Q: What is the target, and where does the binder sit?

A: It is an ImmA/IrrE family metallo-endopeptidase from Cyanophyceae, possibly just one domain. The site is a mostly helical patch, hydrophobic in the middle and charged at the edges. All structures and binding outcomes here come from computer prediction, not measurement.

Q: The target sequence is: MEWQAQYFASCLLMPKHILEEKRYKYDLTNWKDLYKMKDEFGVTISNLVHRLKSLNWIVHDPNSKQIYLGEAVPSRKKE

The starting design, an 84-residue minibinder, is: MSEAEAERILRRFAGSRAFRRLLRRMLRIQRRFARERGISYSKEELFEYALEGPREAAEEFPDPILARVFLRFMRRELREILSQ

A model of the two together, with the target as the first chain:
């Protein structure tokens, strides 16, 4: 059985429960916010984007600069 | 699969310098987030907190035996690193 080592590493470095906590601080459709967010985890922007896509929190077409929220994204705090 | 097969798979992966480097990086991140919460954790408390990511990864394994052996292995490796 071939295991996806990259997915494993992303779960360790960017655990979902911490991403949920950070969700409220950042607009996930905004690149400037994503760059700030990846710095909190000490990962690359590519690492973060791939992690968020794998969670279905965002949708991102590599041929476009647009980022859209995915179906699994936690709600942002309304305040 | 059997537990012996699962352990063989995980030993190939876990014996690498890359894997140990990943675990140290994970612990550094967990310490940073503990500081943000204003909590001073003992080594044992940090160990338990650090297992949340591995538990999440294990939920995605298609084989429950592999998941169980993985978590047992992660506990052992993390304790070894934290004892240094």
């Amino acid at each position: 059985m071939e295991w996806q080592a990259q997915y494993f590493a992303s779960c360790l470095l960017m655990p979902k429960h911490i991403l949920e906590e950070k969700r409220y601080k950042y607009d996930l459709t905004n690149w400037k916010d994503l760059y700030k967010m990846k710095d909190e985890f000490g990962v690359t922007i590519s690492n973060l984007v791939h992690r968020l896509k794998s969670l279905n929190w965002i949708v991102h077409d590599p041929n476009s600069k647009q980022i859209y929220l995915g179906e699994a994204v936690p709600s942002r705090k309304k305040e | 699969m059997s537990e012996a097969e699962a352990e063989r798979i995980l030993r190939r992966f876990a014996g690498s310098r890359a894997f140990r480097r990943l675990l140290r990086r994970m612990l550094r991140i967990q310490r940073r987030f503990a500081r943000e919460r204003g909590i001073s954790y003992s080594k044992e408390e940090l160990f338990e907190y650090a297992l949340e990511g591995p538990r999440e990864a294990a939920e995605e394994f298609p084989d429950p035996i592999l998941a169980r052996v993985f978590l047992r292995f992660m506990r052992r490796e993390l304790r070894e690193i934290l004892s240094q």

How do they meet?

A: Binder helices 2 and 3 cover target Phe8, Leu12, Leu13 and Ile18, with helices 1 and 4 also reaching Phe8. Salt bridges run to target Glu21, Lys22 and Arg51.

Q: Each step changes the running best, initially this design. What does F33L+F70H do?

A: It is predicted to impair binding severely and is dropped. Binder Phe33, in helix 2, lies against target Ile18, Lys22 and Phe41, and Phe70, in helix 4, against target Phe8. With both replaced, no reliable pose emerges, and either change could be responsible.

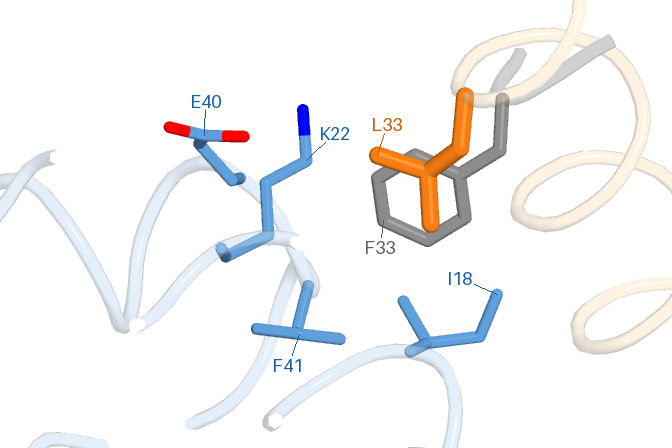
F33L beside target Ile18, Lys22, Glu40 and Phe41, with the old side chain gray, the new one orange and target residues blue. Here and below, any dashes link polar atoms that lie close in one sampled model; the description keeps to bonds found in a majority of the models.

Q: What about F61M?

A: It is a better predicted binder and becomes the running best. Neither side chain at this binder loop position holds a steady target contact. Binder Phe33 gains packing with target Glu40, but the contacts do not clearly explain the improvement.

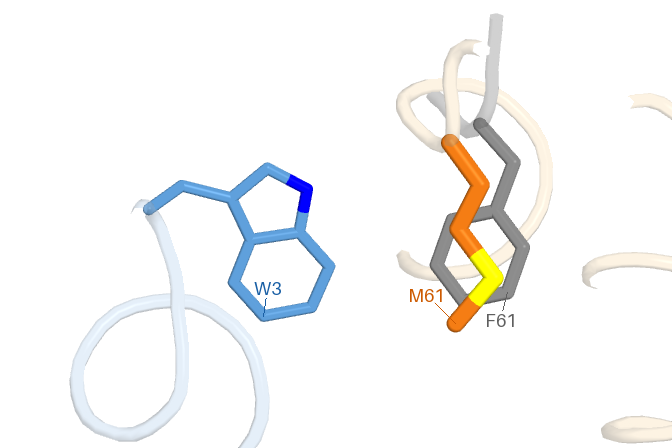
F61M near target Trp3.

Q: And R25L+F70W?

A: The pair is predicted to destabilize the complex greatly and is discarded. In binder helix 2, Leu25 keeps arginine's contact with target Leu13 but cannot make its hydrogen bond to the target Gly42 backbone. Binder Phe70 has no steady contact at this stage, and Trp70 only grazes target Phe8 and Leu12. The lost bond or the added bulk could be at fault.

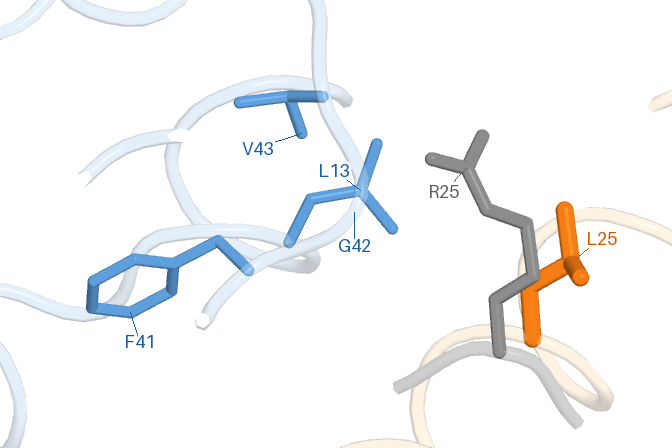
R25L with target Leu13, Phe41, Gly42 and Val43.

Q: How does M26S+G53S fare?

A: It is predicted to improve binding, and both changes are kept. In binder helix 2, Ser26 touches target Leu12 as methionine does, and adds a hydrogen bond to its backbone. In helix 3, where glycine makes only glancing contact, Ser53 packs against target Cys11 and Leu12 and bonds to the Cys11 backbone. Small hydroxyl-bearing side chains plausibly suit such close approaches, though this step cannot divide the credit.

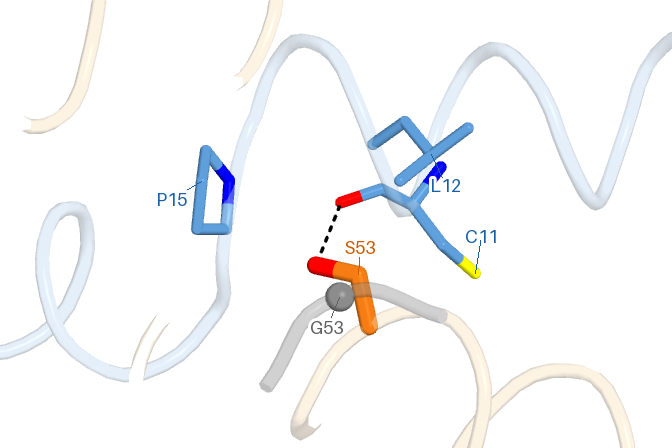
G53S with target Cys11, Leu12 and Pro15.

Q: What happens with Q30F?

A: It is a poorer predicted binder, so glutamine stays. Binder Gln30, in helix 2, hydrogen-bonds to target His17. Phenylalanine trades that for packing on target Pro15, His17 and Ile18, while binder Ser53 and Pro54 each lose a contact. The new packing apparently does not repay those losses.

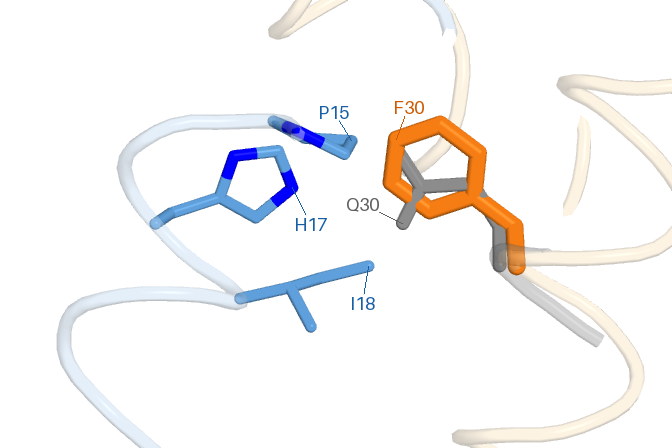
Q30F with target Pro15, His17 and Ile18.

Q: And F19W?

A: It is predicted to stabilize the complex and is carried forward. The contacts do not show why: in binder helix 2, Phe19 rests on target Phe8, whereas Trp19 merely brushes it.

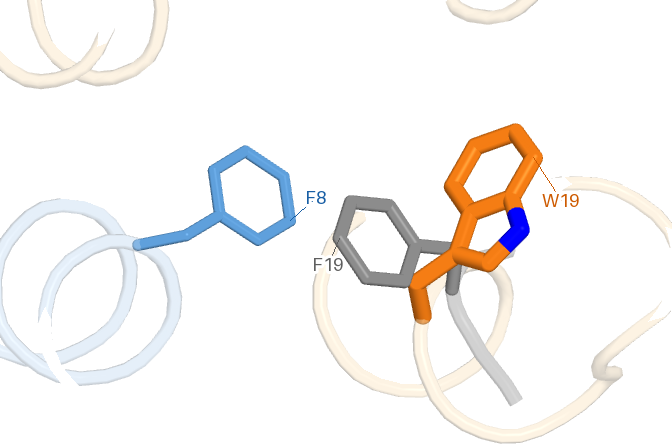
F19W beside target Phe8.

Q: What does Q30W+F73L do?

A: It gives a better predicted binder, the new running best. Binder Trp30 swaps glutamine's hydrogen bond for packing across target Pro15, His17 and Ile18. Position 73, in binder helix 4, has no steady target contact either way. Phe30 reaches the same three residues yet fares poorly, so tryptophan's broader ring may fit better, but F73L could also contribute.

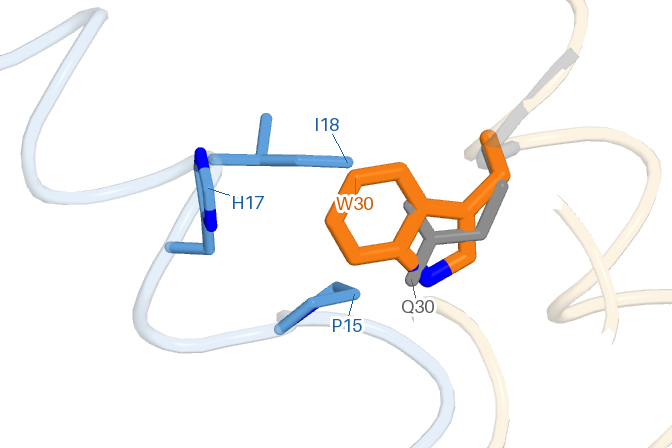
Q30W with target Pro15, His17 and Ile18.

Q: What about F13Y+R37M?

A: Predicted binding is about the same, and the pair is not kept. In binder helix 1, Tyr13 lies on target Met1 just as phenylalanine does. In helix 2, Met37 gives up arginine's salt bridge to target Glu21 and hardly reaches it, suggesting that this charge pair is dispensable.

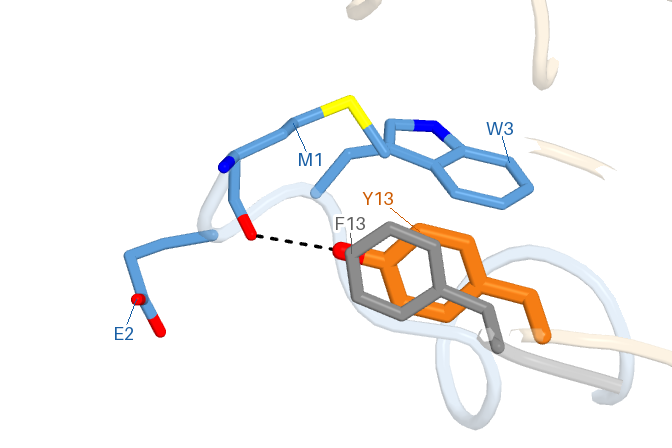
F13Y with target Met1, Glu2 and Trp3.

Q: How does S53K fare?

A: It is a far poorer predicted binder and is rejected. Binder Ser53 sits tight against target Cys11 and Leu12, and with lysine no dependable pose is found. A long, charged side chain probably has no room there.

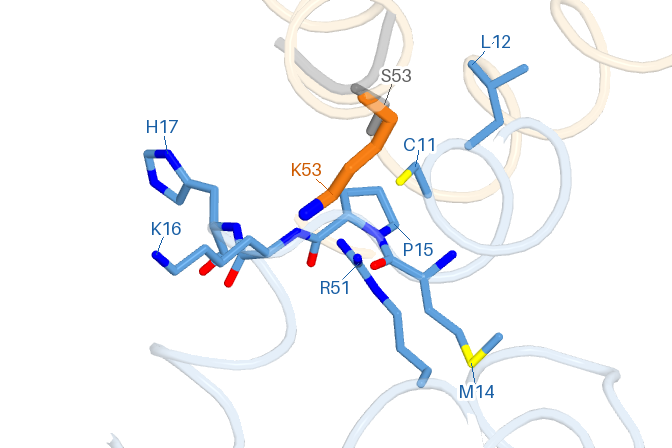
S53K laid onto the earlier design's pose, with target Cys11, Leu12, Pro15, Lys16 and Arg51.

Q: And S53V?

A: It is predicted to impair binding sharply, so serine stays. Binder Val53 contacts target Leu12 and Pro15 but loses the bond to the Cys11 backbone, and binder Ile29, Tyr49 and Glu56 each lose a contact. Valine's branched side chain may wedge the surfaces apart.

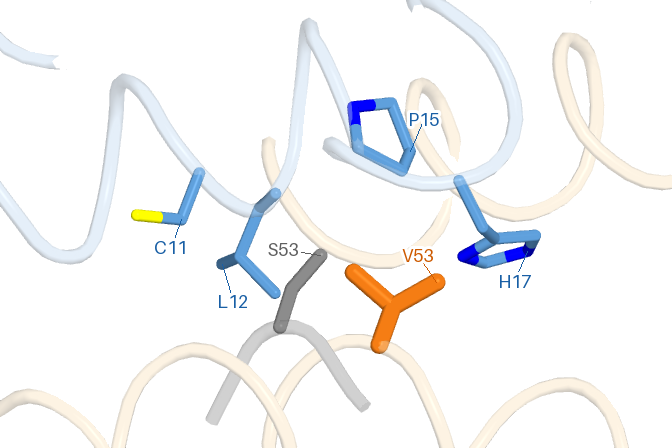
S53V with target Cys11, Leu12, Pro15 and His17.

Q: What happens with F33L+E60A?

A: The pair is predicted to destabilize the complex greatly and is dropped. Binder Leu33 still meets target Ile18 and Glu21, and Ala60, in helix 3, still meets target Tyr7. However, binder Ile29 leaves target Pro15 and binder Tyr49 leaves target His17. The smaller side chains may fill the site less well, though their effects cannot be separated.

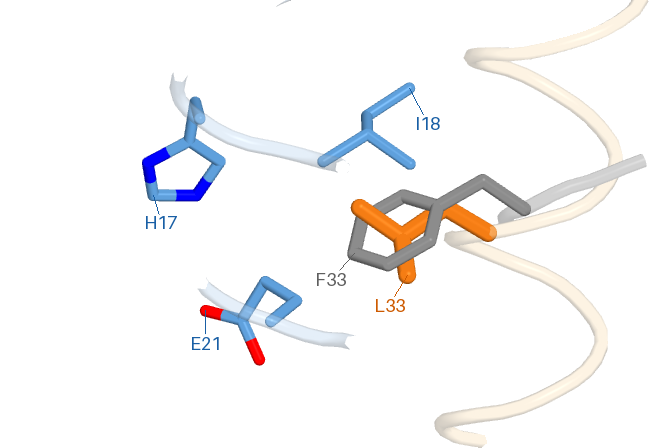
F33L with target His17, Ile18 and Glu21.

Q: And W30V+R37H?

A: This is a much poorer predicted binder and is set aside. Binder Val30 only skims target Ile18, giving up tryptophan's cover of Pro15 and His17, and binder His37 loses the salt bridge to target Glu21. That bridge seems expendable in F13Y+R37M, so losing the large ring is the likelier cause.

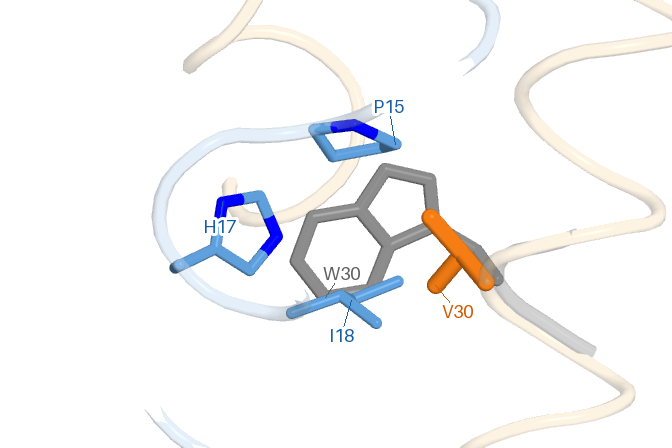
W30V with target Pro15, His17 and Ile18.

Q: What does F13Y do alone?

A: It leaves predicted binding essentially unchanged and is not adopted. Binder Tyr13 here lacks phenylalanine's steady contact with target Met1, which suggests that contact matters little. It also supports reading R37M as roughly neutral.

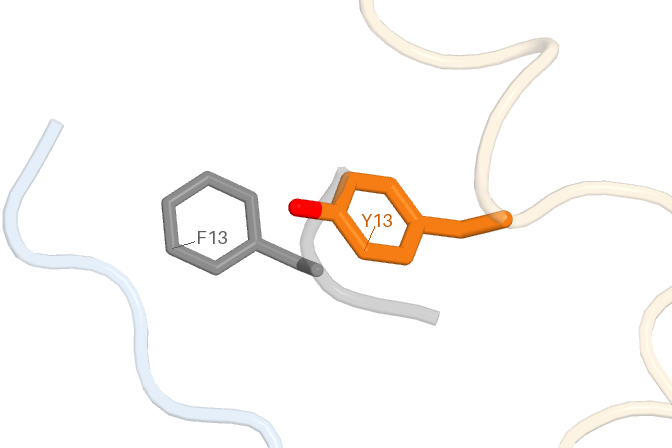
F13Y with the old binder laid onto the new pose and no target residue close enough to draw.

Q: What about F33I?

A: It is predicted to impair binding heavily, so phenylalanine stays. Binder Ile33 keeps target Ile18 but loses Glu21, and binder Ile29 slips off target Pro15. This single change suggests that hydrophobicity alone is not enough and that the ring's reach and flat shape matter, consistent with both F33L variants.

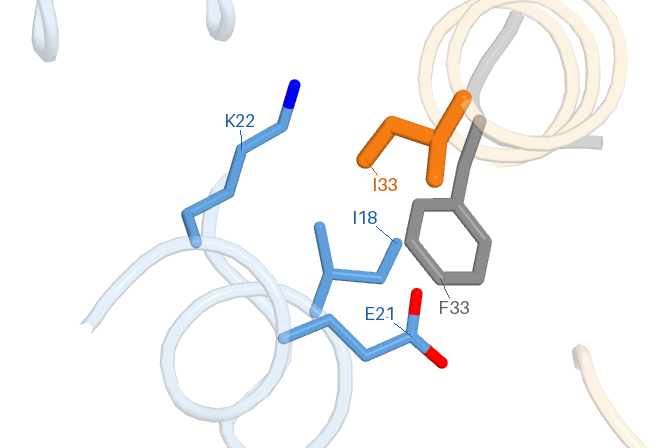
F33I with target Ile18, Glu21 and Lys22.

Q: How does S53N+M61F fare?

A: It is a far poorer predicted binder and is discarded. Binder Asn53 keeps the hydrogen bond to the target Cys11 backbone, but its packing moves from Cys11 and Leu12 to Pro15. Binder Phe61 presses on target Gln4 and Phe8, where methionine only brushes Gln4. Asparagine may be too large despite its bond, though this step also undoes the favorable F61M.

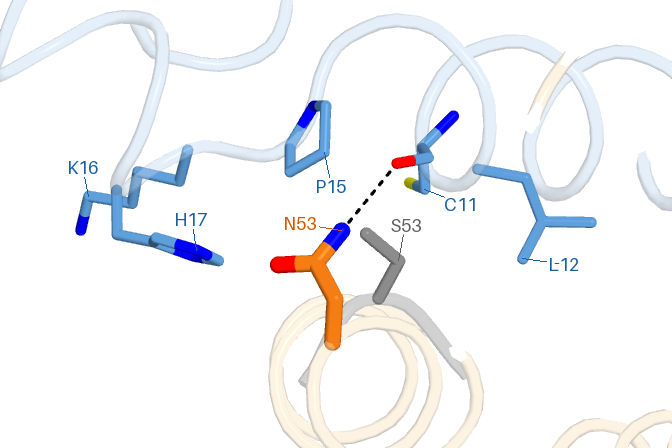
S53N with target Cys11, Leu12, Pro15, Lys16 and His17.

Q: And S53G?

A: Predicted binding holds about level, and the running best keeps serine. Binder Gly53 has no side-chain hydrogen bond and makes only faint contact with target Cys11 and Leu12. Small size therefore seems to matter more here than the bond. This hints that M26S supplies much of the gain from M26S+G53S, although the surrounding design now differs.

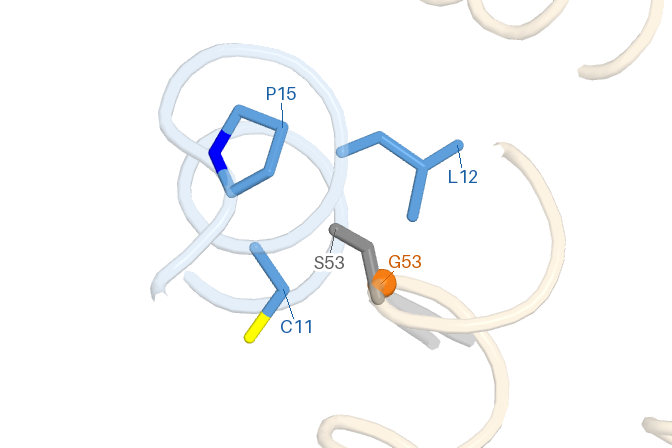
S53G with target Cys11, Leu12 and Pro15.

Q: What happens with S26F+W30K?

A: The pair is predicted to destabilize the complex severely and is rejected. Binder Phe26 still touches target Leu12 but loses the backbone hydrogen bond. Binder Lys30 bonds to target His17 without tryptophan's broad packing. The pose shifts, and binder Ile29 leaves target Leu13 and Pro15. Crowding at 26, lost cover at 30, or both could explain it.

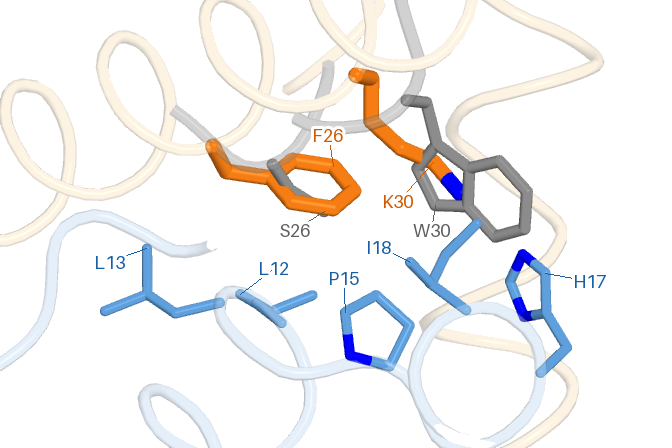
S26F+W30K with target Leu12, Leu13, Pro15, His17 and Ile18.

Q: And I9T+F70M?

A: It makes no clear difference to predicted binding and is not kept. Position 9, in binder helix 1, only grazes target Met1 with either side chain. Binder Met70 takes over phenylalanine's packing on target Phe8, so a flexible hydrophobic residue appears sufficient there.

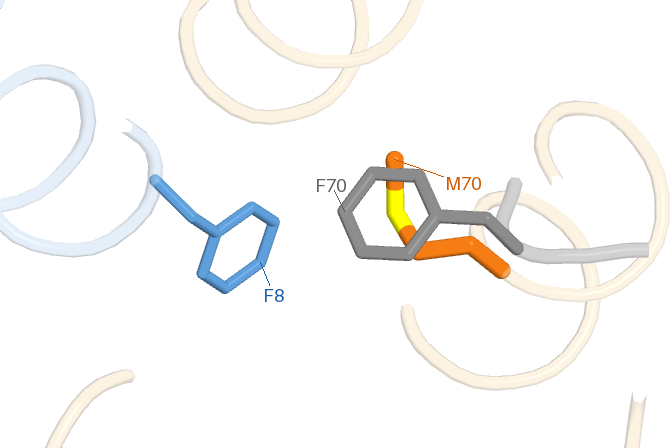
F70M beside target Phe8.

Q: Which design is best overall?

A: The one reached with Q30W+F73L, which carries F19W+M26S+Q30W+G53S+F61M+F73L relative to the start. It is a far better predicted binder, with a confidently modelled interface.

Its sequence is: MSEAEAERILRRFAGSRAWRRLLRRSLRIWRRFARERGISYSKEELFEYALESPREAAEEMPDPILARVFLRLMRRELREILSQ

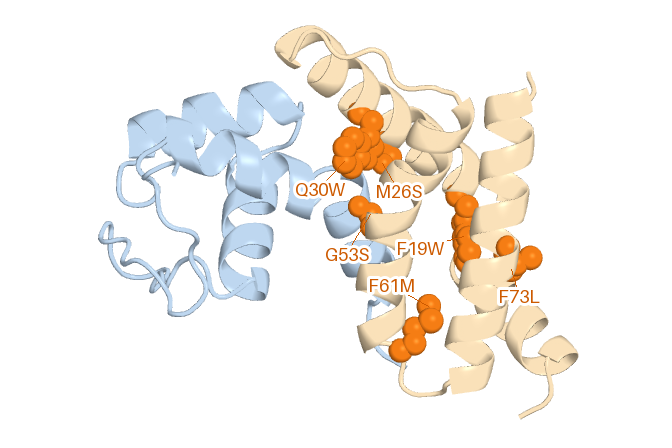
The whole final complex, with the target pale blue, the binder pale orange and side chains that differ from the start as orange spheres.

Q: What does this target want from a binder?

A: The predictions favor small residues where the binder approaches the target backbone: serine at binder 26, bonding to target Leu12, and serine or glycine at 53, beside target Cys11. They favor large rings next to these: tryptophan at binder 30 over target Pro15, His17 and Ile18, and phenylalanine at 33 against target Ile18 and Glu21.

Hydrophobic binder residues at 22, 23, 29, 54, 57, 70 and 74 cover the patch around target Phe8, Leu12 and Leu13, with methionine apparently acceptable at 70. Binder Trp19 and Met61 are also favored, for reasons the contacts leave unclear, while binder positions 9, 13 and 37 look more forgiving.

The predictions argue against anything larger than serine at binder 53, aliphatic replacements at 33 and phenylalanine at 30. Valine or lysine at 30, bulk at 26, leucine at 25, and histidine or tryptophan at 70 also look risky, though each appears only alongside another change.